# Fitting an antibody to an SRPBCC family protein

How does an antibody grip a surface where charged and oily groups sit side by side? This site, on an SRPBCC family protein from Pseudomonadota, is built mostly of strands that display glutamates among tryptophan, leucine and valine, with more charges on the loops. Covering the oily groups is generally favorable, but a polar group that loses its water needs a new partner.

The target sequence: MTIVVTDFIKAPIERVWMIVADFSGLKRWHPEVVQCETVGHGVGALRTVHFRDWWATERLERLDGLEHVIKYTVVECSRVANIGVKGCITLTPLSAESTRIDWVAGLDARSEHAADVNMALKAYYPTRIGHLKAALGLLG

The starting antibody Fv: VH: EVQLVQSGRGLVRPGGSLRLSCAASGFTFSLTQMSWVRQGPGMGLEWVSTITQLGYMTYYVDSVKGRFTISRDNSKDTLFLHMTSLRAEDTAVYYCAKHGTGPDSESSLDSWGQGTLVTVSS VL: DIVMTQSPSTLSASVGDRVTITCRASQSIYDLLAWYQQKPGKAPKLLMYKASNLHTGVPSRFSGSGSGTEFTLTISSLQTDDFATYYCQKYYLNKFTFGPGTKVEIK

In silico complex, binder last:
């Protein structure tokens, strides 16, 4: 029961990609992130993202600058129900000055937690795209 | 029933090394963060180290960084603390403890081992 | 680094008394505070987590309150089993710090 969040960003795809692809730089644009720790570089790298009262460690599974695709897996989490969440962000150019973002994520449907976790992700990800737009100077 | 059974006592000279172990049962060890906490004679509690579920991340109190290594073997449900370059101030009872696994409880240590006395003296 | 303090350091009380222990953090830790009870020669036991949540199996005479920098543990009617040392503990970025402890003794 994977969720999909789609949005449209008034910025060139390479500007959007510079932010999205920066695996270690999440704290610079995500206001809820208190700390981001990174181990390694490229595919197989880990980032531990700390929020006020929870954290997740994500492994980079794919970083494709030609197709503008980034994939990750939650491999550790303080909220154990979230372990195994996979995410994929794909950017598509709509014009020289606009980009489509598709965020596909969730737990495998066989997980007993999938319905609740996936519903929470669907409710949350539009806000996270809003943070991305703010980092690009588009909200305001 | 959660159980954390720790290895026996250690007596070591300054500069020596020692490895503590903590055998876990009654919970899913590989989904649970683990910590070491120590208590010197007549002293309060001092957190020493934490290891995440699969060991991707480890954290230490500054006074033991570079000397102590926390590790885990999830195939044997066992936690370890490898201590080197031991000093007199490392003399303490060392407890292993498990973190809570609920959404509000991972910030606390809800089960503790019986303690292992480590004495560092000449 | 966040410094944790507790007051009082020692408290004398009688069975039936209402006892209050205070824990202070040098900067905000939100509600990320736990309380532990320890008796001599024994491992600590968790009492409260996230400031005000009672751990499973802990008697309801124990309660916790506070947020930010100031927290209290209250025992509404002290029992003989409650003579012990009490520690607060902050949790922040996967690191713990304990307070220095408050010893509750028989008057």
């Amino acid at each position: 029961m994977t969720i999909v969040v789609t949005d449209f960003i008034k910025a060139p795809i390479e500007r959007v990609w510079m932010i999205v692809a920066d695996f270690s730089g999440l704290k610079r644009w995500h206001p809820e992130v208190v700390q981001c720790e990174t181990v390694g570089h490229g595919v197989g790298a880990l980032r531990t993202v700390h929020f006020r009262d929870w954290w997740a460690t994500e492994r980079l599974e794919r970083l494709d600058g030609l197709e503008h695709v980034i994939k990750y897996t939650v491999v550790e989490c303080s909220r154990v129900a979230n372990i195994g969440v996979k995410g994929c962000i794909t950017l598509t150019p709509l014009s020289a000055e606009s980009t489509r973002i598709d965020w596909v994520a969730g737990l495998d449907a066989r997980s007993e937690h999938a319905a609740d976790v996936n519903m929470a992700l669907k409710a949350y990800y539009p806000t996270r795209i809003g943070h991305l737009k703010a980092a690009l100077g588009l909200l305001g | 029933e959660v159980q954390l059974v720790q290895s026996g006592r250690g007596l070591v000279r300054p500069g020596g090394s020692l490895r503590l172990s903590c055998a876990a049962s009654g919970f899913t060890f590989s989904l649970t963060q683990m910590s070491w906490v120590r208590q010197g004679p007549g002293m309060g509690l001092e957190w020493v180290s934490t290891i995440t579920q699969l060991g991707y991340m480890t954290y230490y109190v500054d006074s033991v960084k570079g000397r102590f290594t926390i590790s885990r073997d999830n195939s044997k449900d066992t936690l370890f603390l490898h201590m080197t370059s031991l000093r007199a101030e490392d003399t303490a009872v060392y407890y292993c403890a498990k973190h809570g696994t609920g959404p509000d409880s991972e910030s606390s240590l809800d089960s503790w081992g019986q303690g292992t006395l480590v004495t560092v003296s000449s | 680094d966040i410094v944790m303090t507790q007051s009082p350091s020692t408290l004398s009380a009688s069975v039936g008394d209402r006892v209050t222990i205070t824990c202070r953090a040098s900067q905000s830790i939100y509600d990320l505070l736990a309380w532990y009870q320890q008796k001599p020669g024994k491992a600590p036991k968790l009492l409260m987590y996230k400031a005000s949540n009672l751990h499973t199996g802990v008697p309801s005479r124990f309660s916790g309150s506070g947020s930010g920098t100031e927290f209290t543990l209250t025992i509404s009617s002290l029992q003989t089993d409650d003579f012990a040392t009490y520690y607060c503990q902050k949790y922040y970025l996967n690191k713990f710090t304990f307070g220095p402890g408050t010893k509750v003794e028989i008057k």

All structures and binding changes here are computed from predicted interfaces, not measured. The prefixes H: and L: mark the antibody's heavy and light chains, each numbered sequentially, and residues without a prefix belong to the target.

At the start, the CDR-H2 loop surrounds Glu76 with hydrogen bonds, both chains touch Trp55, and L:Lys50 forms a salt bridge with Asp53. Each variant is made from the best design so far and compared with it, and only improvements are carried forward.

1. Does binding rise after mutating H:tyrosine 56 to tryptophan? Prediction: No, it falls. Both rings lie against Leu46, Val75 and Glu76, and the new residue adds a backbone hydrogen bond to Glu76. However, neighboring H:Gly55 loses its own bond to that glutamate, and H:Gln33 leaves Trp55. The larger ring may disturb how CDR-H2 sits.

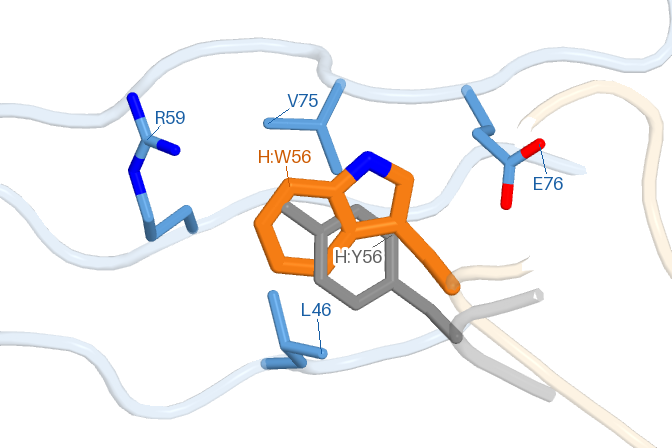
H:Tyrosine 56 to tryptophan beside Leu46, Val75 and Glu76, with the old side chain gray, the new one orange and target residues blue. Throughout, dashed lines are the polar contacts of just the one model drawn; the discussion ignores those that don't recur across predictions.

2. Does changing H:glutamine 53 to asparagine reduce binding to the target? Prediction: Yes, it reduces it. This CDR-H2 glutamine hydrogen bonds to the backbone of Cys77 and, through its own backbone, to Glu76. Asparagine makes neither bond and only grazes Trp55, Glu76 and Ile83. It carries the same amide on a chain one carbon shorter, so reach probably matters.

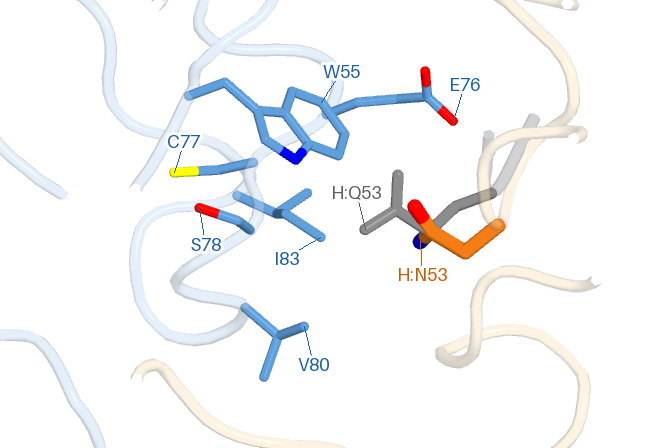
H:Glutamine 53 to asparagine near Trp55, Glu76, Cys77 and Ile83.

3. Are H:glutamine 33 to glutamate, L:tyrosine 30 to tryptophan and L:leucine 93 to valine together likely to strengthen binding? Prediction: No, they are probably neutral. Each position keeps its partners: Trp55 for the first, Arg52 for the second, and Gln35 and His50 for the third. Elsewhere, new packing against Trp55 and Thr48 may offset a lost contact with Ser78.

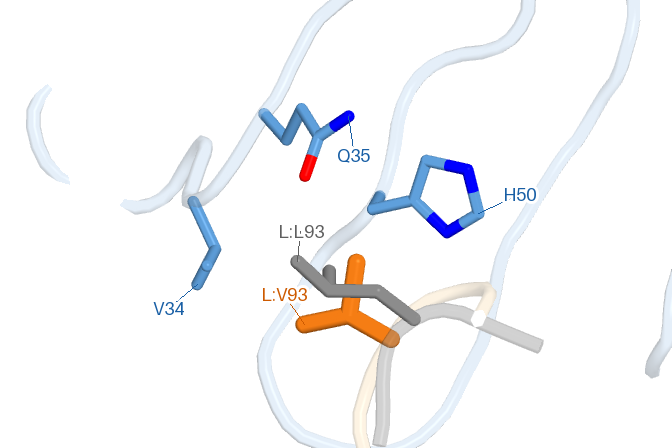
L:Leucine 93 to valine beside Val34, Gln35 and His50.

4. How does the L:asparagine 94 to glycine variant compare in affinity with the best design so far? Prediction: It matches it closely. The CDR-L3 asparagine rests against His50 and Trp55 and hydrogen bonds to the latter, whereas glycine only brushes His50. The bond seems to be worth little, perhaps because water can replace it.

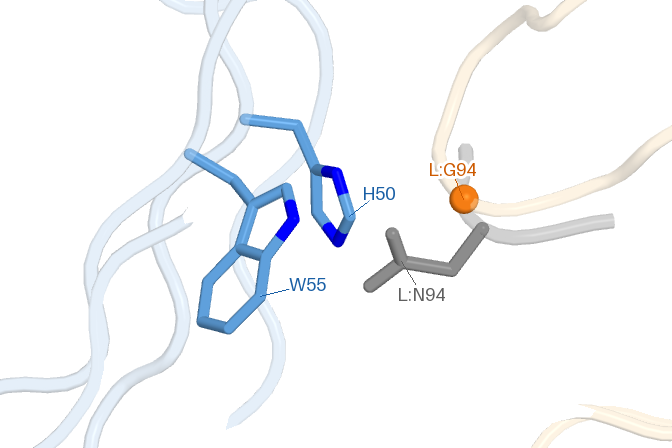
L:Asparagine 94 to glycine next to His50 and Trp55.

5. Will binding rise after mutating H:tyrosine 59 to histidine? Prediction: No, it stays flat. The CDR-H2 tyrosine touches and hydrogen bonds to Glu37, while the shorter histidine finds no lasting partner. Other residues may compensate: H:Met57 shifts from Glu37 and Val39 to Thr48 and Trp55, and L:Tyr91 gains a hydrogen bond to Trp55.

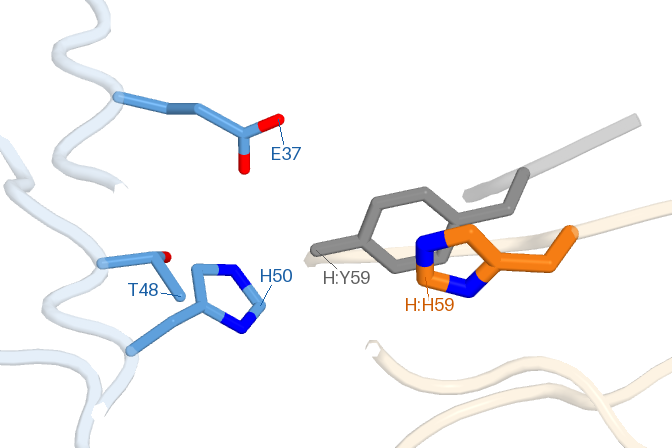
H:Tyrosine 59 to histidine near Glu37, Thr48 and His50.

6. Does changing H:threonine 101 to tryptophan reduce binding? Prediction: Yes, it reduces it sharply. The CDR-H3 threonine sits at the fringe of Ser78 and Val80, and tryptophan manages only a glancing contact with Val80. The bulky ring may be hard for the loop to accommodate, but the contacts do not explain so large a drop.

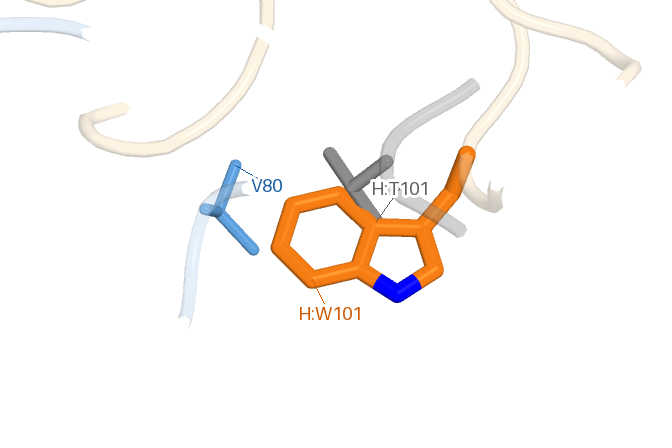
H:Threonine 101 to tryptophan beside Val80.

7. Is L:asparagine 94 to alanine likely to strengthen binding? Prediction: No, it is probably neutral. Like glycine, alanine gives up the packing and hydrogen bond with Trp55 and scarcely reaches His50. Two small replacements now suggest that this amide is dispensable.

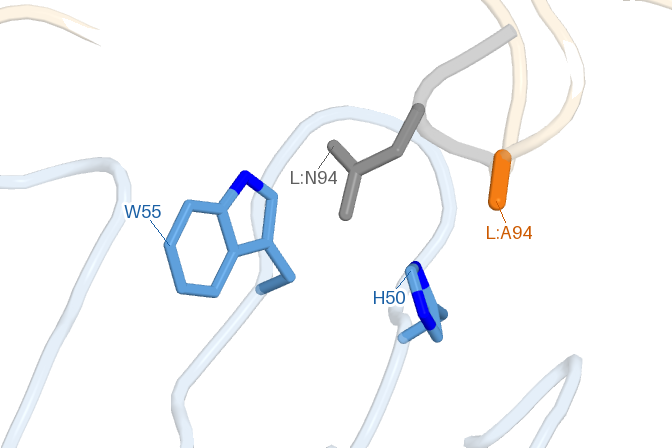
L:Asparagine 94 to alanine next to His50 and Trp55.

8. How does a variant combining H:glutamine 53 to histidine, H:threonine 101 to tyrosine and L:leucine 93 to phenylalanine compare in affinity? Prediction: It falls short of the best design so far. The three rings add packing against Trp55, Val80 and Val34, respectively. However, the glutamine's hydrogen bonds to Glu76 and Cys77 disappear, as does the salt bridge from L:Lys50 to Asp53. The packing apparently cannot repay those polar losses, though no single mutation can be blamed.

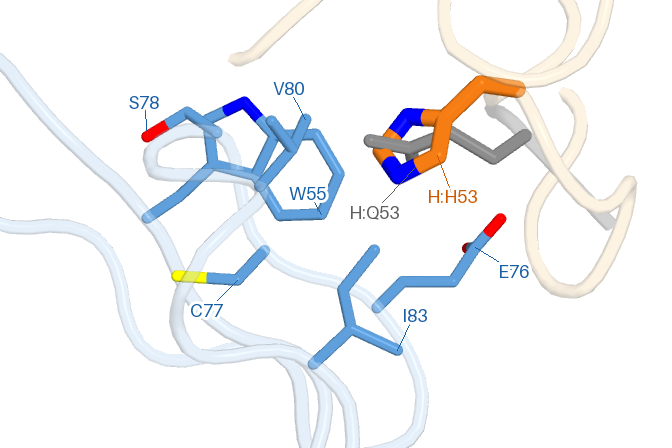
H:Glutamine 53 to histidine among Trp55, Glu76, Cys77 and Ile83.

9. Does binding rise after mutating H:methionine 57 to lysine? Prediction: Yes, it rises. Methionine lies against Val39 and Glu37, offering nothing to the glutamate's charge. Lysine forms a salt bridge with Glu37 and packs against Thr48. The charge pairing plausibly outweighs two lost hydrogen bonds, from H:Tyr59 to Glu37 and from L:Asn94 to Trp55. This CDR-H2 lysine is carried forward.

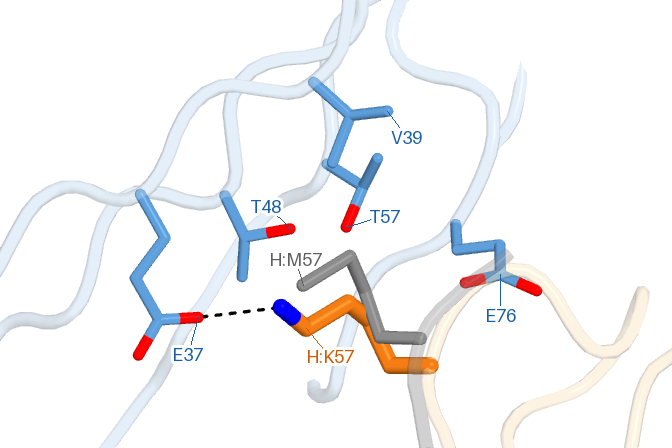
H:Methionine 57 to lysine near Glu37, Val39 and Thr48.

10. Does combining H:glycine 55 to tyrosine, H:tyrosine 59 to leucine and L:asparagine 94 to lysine reduce binding? Prediction: Yes, by a large margin. Beforehand, the glycine's backbone bonds to Glu76, the tyrosine skims His50, and the asparagine bonds to His50 while touching Trp55. The variant cannot be placed reliably on the target, so its contacts are unknown. Glycine may permit a turn that CDR-H2 needs, but that mutation is not tested alone.

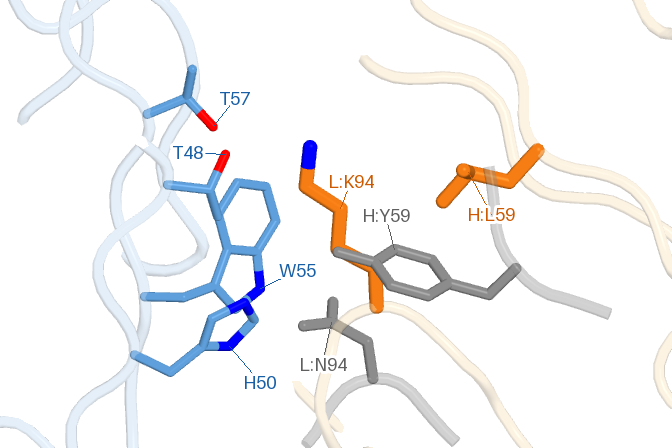
L:Asparagine 94 to lysine and H:tyrosine 59 to leucine near Thr48, His50 and Trp55.

11. With H:Lys57 in place, how does the L:asparagine 94 to glycine variant compare in affinity? Prediction: It closely matches the best design so far. Glycine loses the hydrogen bond to His50 and the contact with Trp55. Meanwhile H:Tyr59 picks up a bond to His50, which may cover the loss. The asparagine stays.

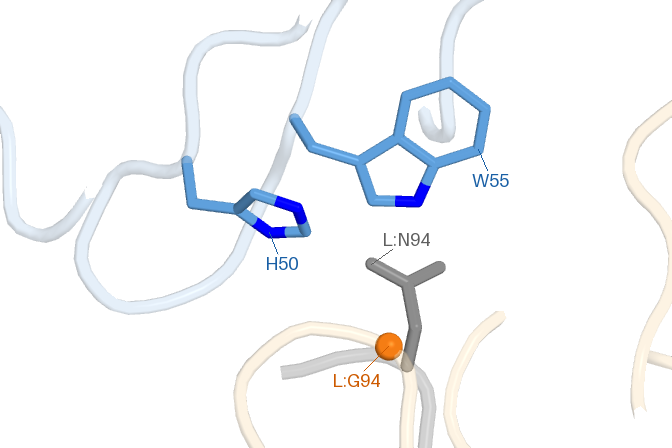
L:Asparagine 94 to glycine beside His50 and Trp55.

12. Will binding rise after mutating H:serine 107 to histidine? Prediction: Yes, it rises. This CDR-H3 serine has no stable contact with the target, while histidine hydrogen bonds to the backbone of Asp53. Nearby, L:Leu93 gains contact with Val34 and L:Asn94 leaves Trp55. The longer polar side chain seems to span a gap that serine cannot, and H:His107 is carried forward.

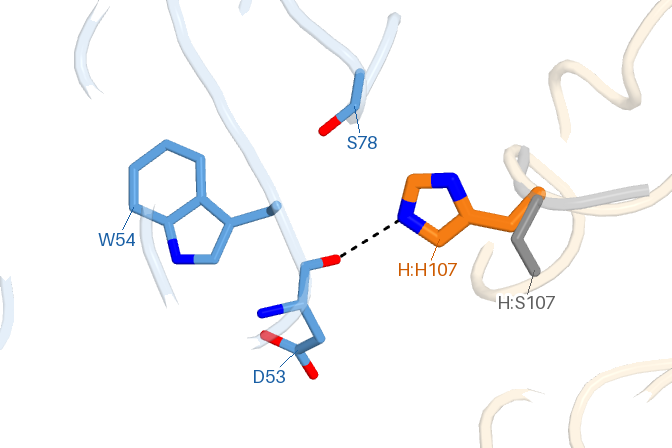
H:Serine 107 to histidine near Asp53, Trp54 and Ser78.

13. Do H:leucine 31 to tyrosine, H:tyrosine 56 to valine and H:tyrosine 59 to leucine together raise binding? Prediction: No, it falls steeply. In CDR-H1, H:Tyr31 contacts Val80 where leucine touches Ile83. H:Val56 keeps Leu46 and Glu76 but trades Val75 for Thr57. H:Leu59 loses even the faint contact with His50, and L:Asn94 no longer bonds to that histidine. These modest shifts do not single out a cause.

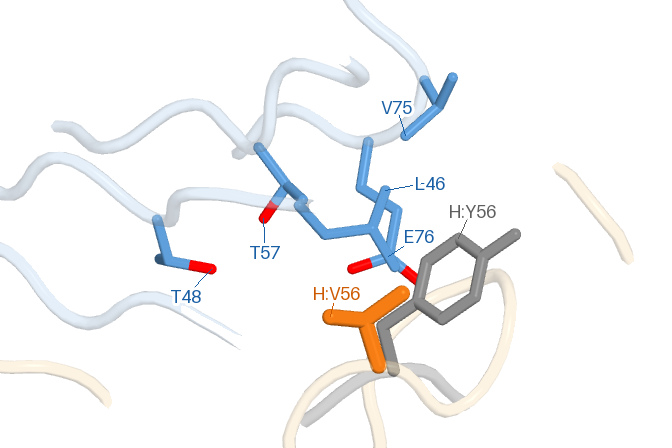
H:Tyrosine 56 to valine among Leu46, Thr57, Val75 and Glu76.

14. Does combining H:tyrosine 56 to glutamine, H:lysine 57 to arginine and H:tyrosine 59 to glutamine reduce binding? Prediction: Yes, it reduces it greatly. H:Gln56 still touches Glu76 but loses the backbone bond to it, along with the oily contacts to Leu46 and Val75. H:Arg57 keeps Thr48 yet makes no salt bridge with Glu37 despite its charge, and H:Gln59 has no steady partner. Losing hydrophobic packing and charge pairing together is a likely explanation.

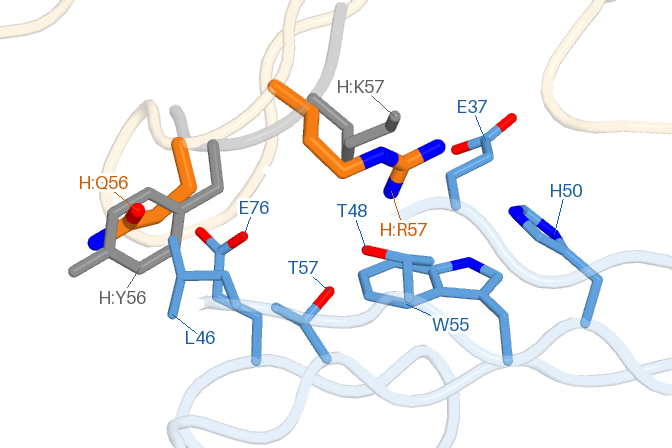
H:Lysine 57 to arginine and H:tyrosine 56 to glutamine near Glu37, Leu46, Thr48 and Glu76.

15. Is H:leucine 54 to phenylalanine likely to strengthen binding? Prediction: No, it probably weakens it. Phenylalanine preserves this CDR-H2 position's packing and backbone bond with Glu76 and also reaches Ile83. But H:Gln53 loses Ile83, H:Thr101 loses Val80, and L:Asn94 loses its bond to His50. Although contacts with Ser78, Gln35 and Trp55 appear elsewhere, the ring may be displacing neighbors that already fit well.

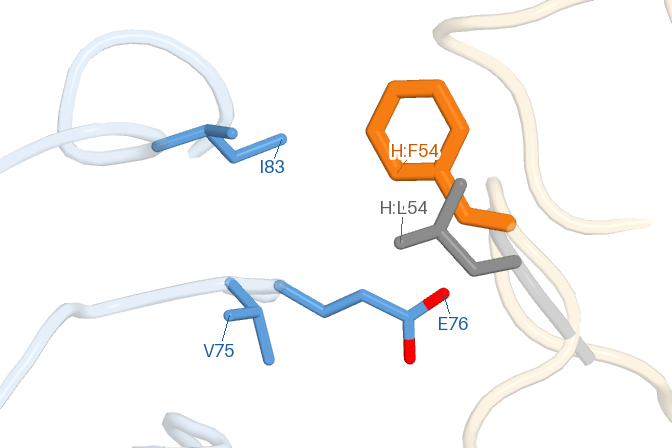
H:Leucine 54 to phenylalanine beside Val75, Glu76 and Ile83.

16. How does a variant with H:tyrosine 56 to leucine, H:glutamate 106 to alanine and L:asparagine 94 to glycine compare in affinity? Prediction: It outperforms the best design so far. Leucine lets go of Val75 but keeps Leu46, Glu76 and the backbone bond. In CDR-H3, alanine touches Ser78 as glutamate does, and in CDR-L3 glycine gives up the bond to His50. No new contact explains the gain. Removing a negative charge near an acidic surface may help, or leucine may fit more easily, but neither is tested alone. All three mutations are kept.

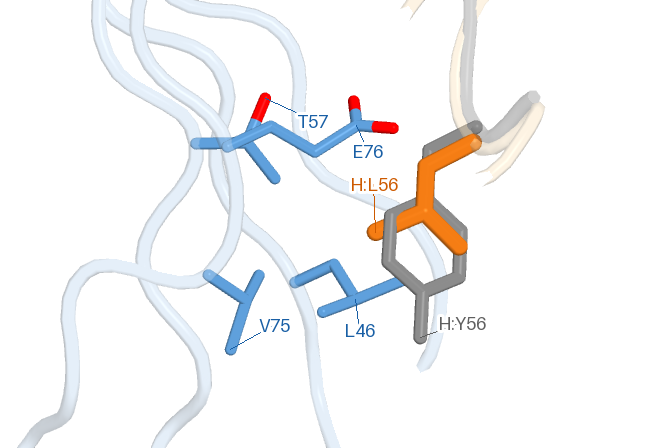
H:Tyrosine 56 to leucine among Leu46, Thr57, Val75 and Glu76.

Variant 16 is the best design overall and is predicted to bind far better than the starting antibody. Its new residues are H:Leu56, H:Lys57, H:Ala106, H:His107 and L:Gly94, and its interface is modelled with confidence.

The final sequence: VH: EVQLVQSGRGLVRPGGSLRLSCAASGFTFSLTQMSWVRQGPGMGLEWVSTITQLGLKTYYVDSVKGRFTISRDNSKDTLFLHMTSLRAEDTAVYYCAKHGTGPDSAHSLDSWGQGTLVTVSS VL: DIVMTQSPSTLSASVGDRVTITCRASQSIYDLLAWYQQKPGKAPKLLMYKASNLHTGVPSRFSGSGSGTEFTLTISSLQTDDFATYYCQKYYLGKFTFGPGTKVEIK

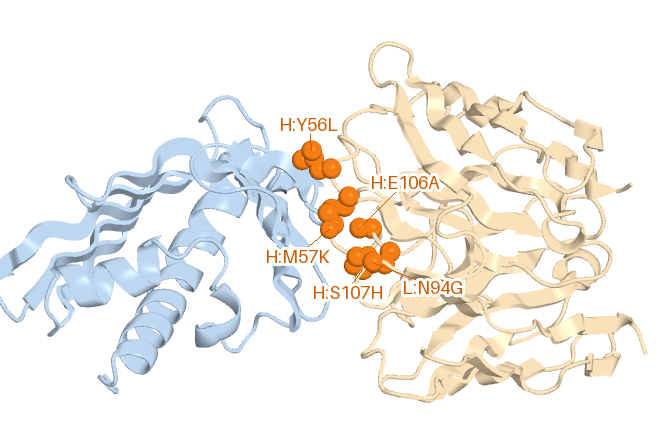
The whole final complex, with the target pale blue, the antibody pale orange and the side chains that differ from the start as orange spheres.

## What this target wants from a binder

The predictions favor an interface centered on Glu76, held by hydrogen bonds from H:Thr52 and the backbone of H:Gln53 through H:Leu56. Within that loop, they favor the reach of H:Gln53 toward Cys77, leucine over phenylalanine at H:54, and a hydrophobic side chain such as leucine or tyrosine at H:56 to cover Leu46. H:Gly55 is prudent to keep.

Around this core, the two predicted gains traceable to single mutations both give a polar group a partner: H:Lys57 pairs with Glu37, and H:His107 reaches the backbone of Asp53, whose side chain pairs with L:Lys50. H:Gln33 and H:Thr52 cover Trp55, and small residues suffice at L:94 and, in the combination tested, at H:106.

The predictions argue against adding bulk for its own sake, since tryptophan at H:56 or H:101 and phenylalanine at H:54 each lower computed binding. H:Tyr59 also deserves caution: histidine alone is tolerated, but every combination placing leucine or glutamine there fares far worse, with the blame unresolved.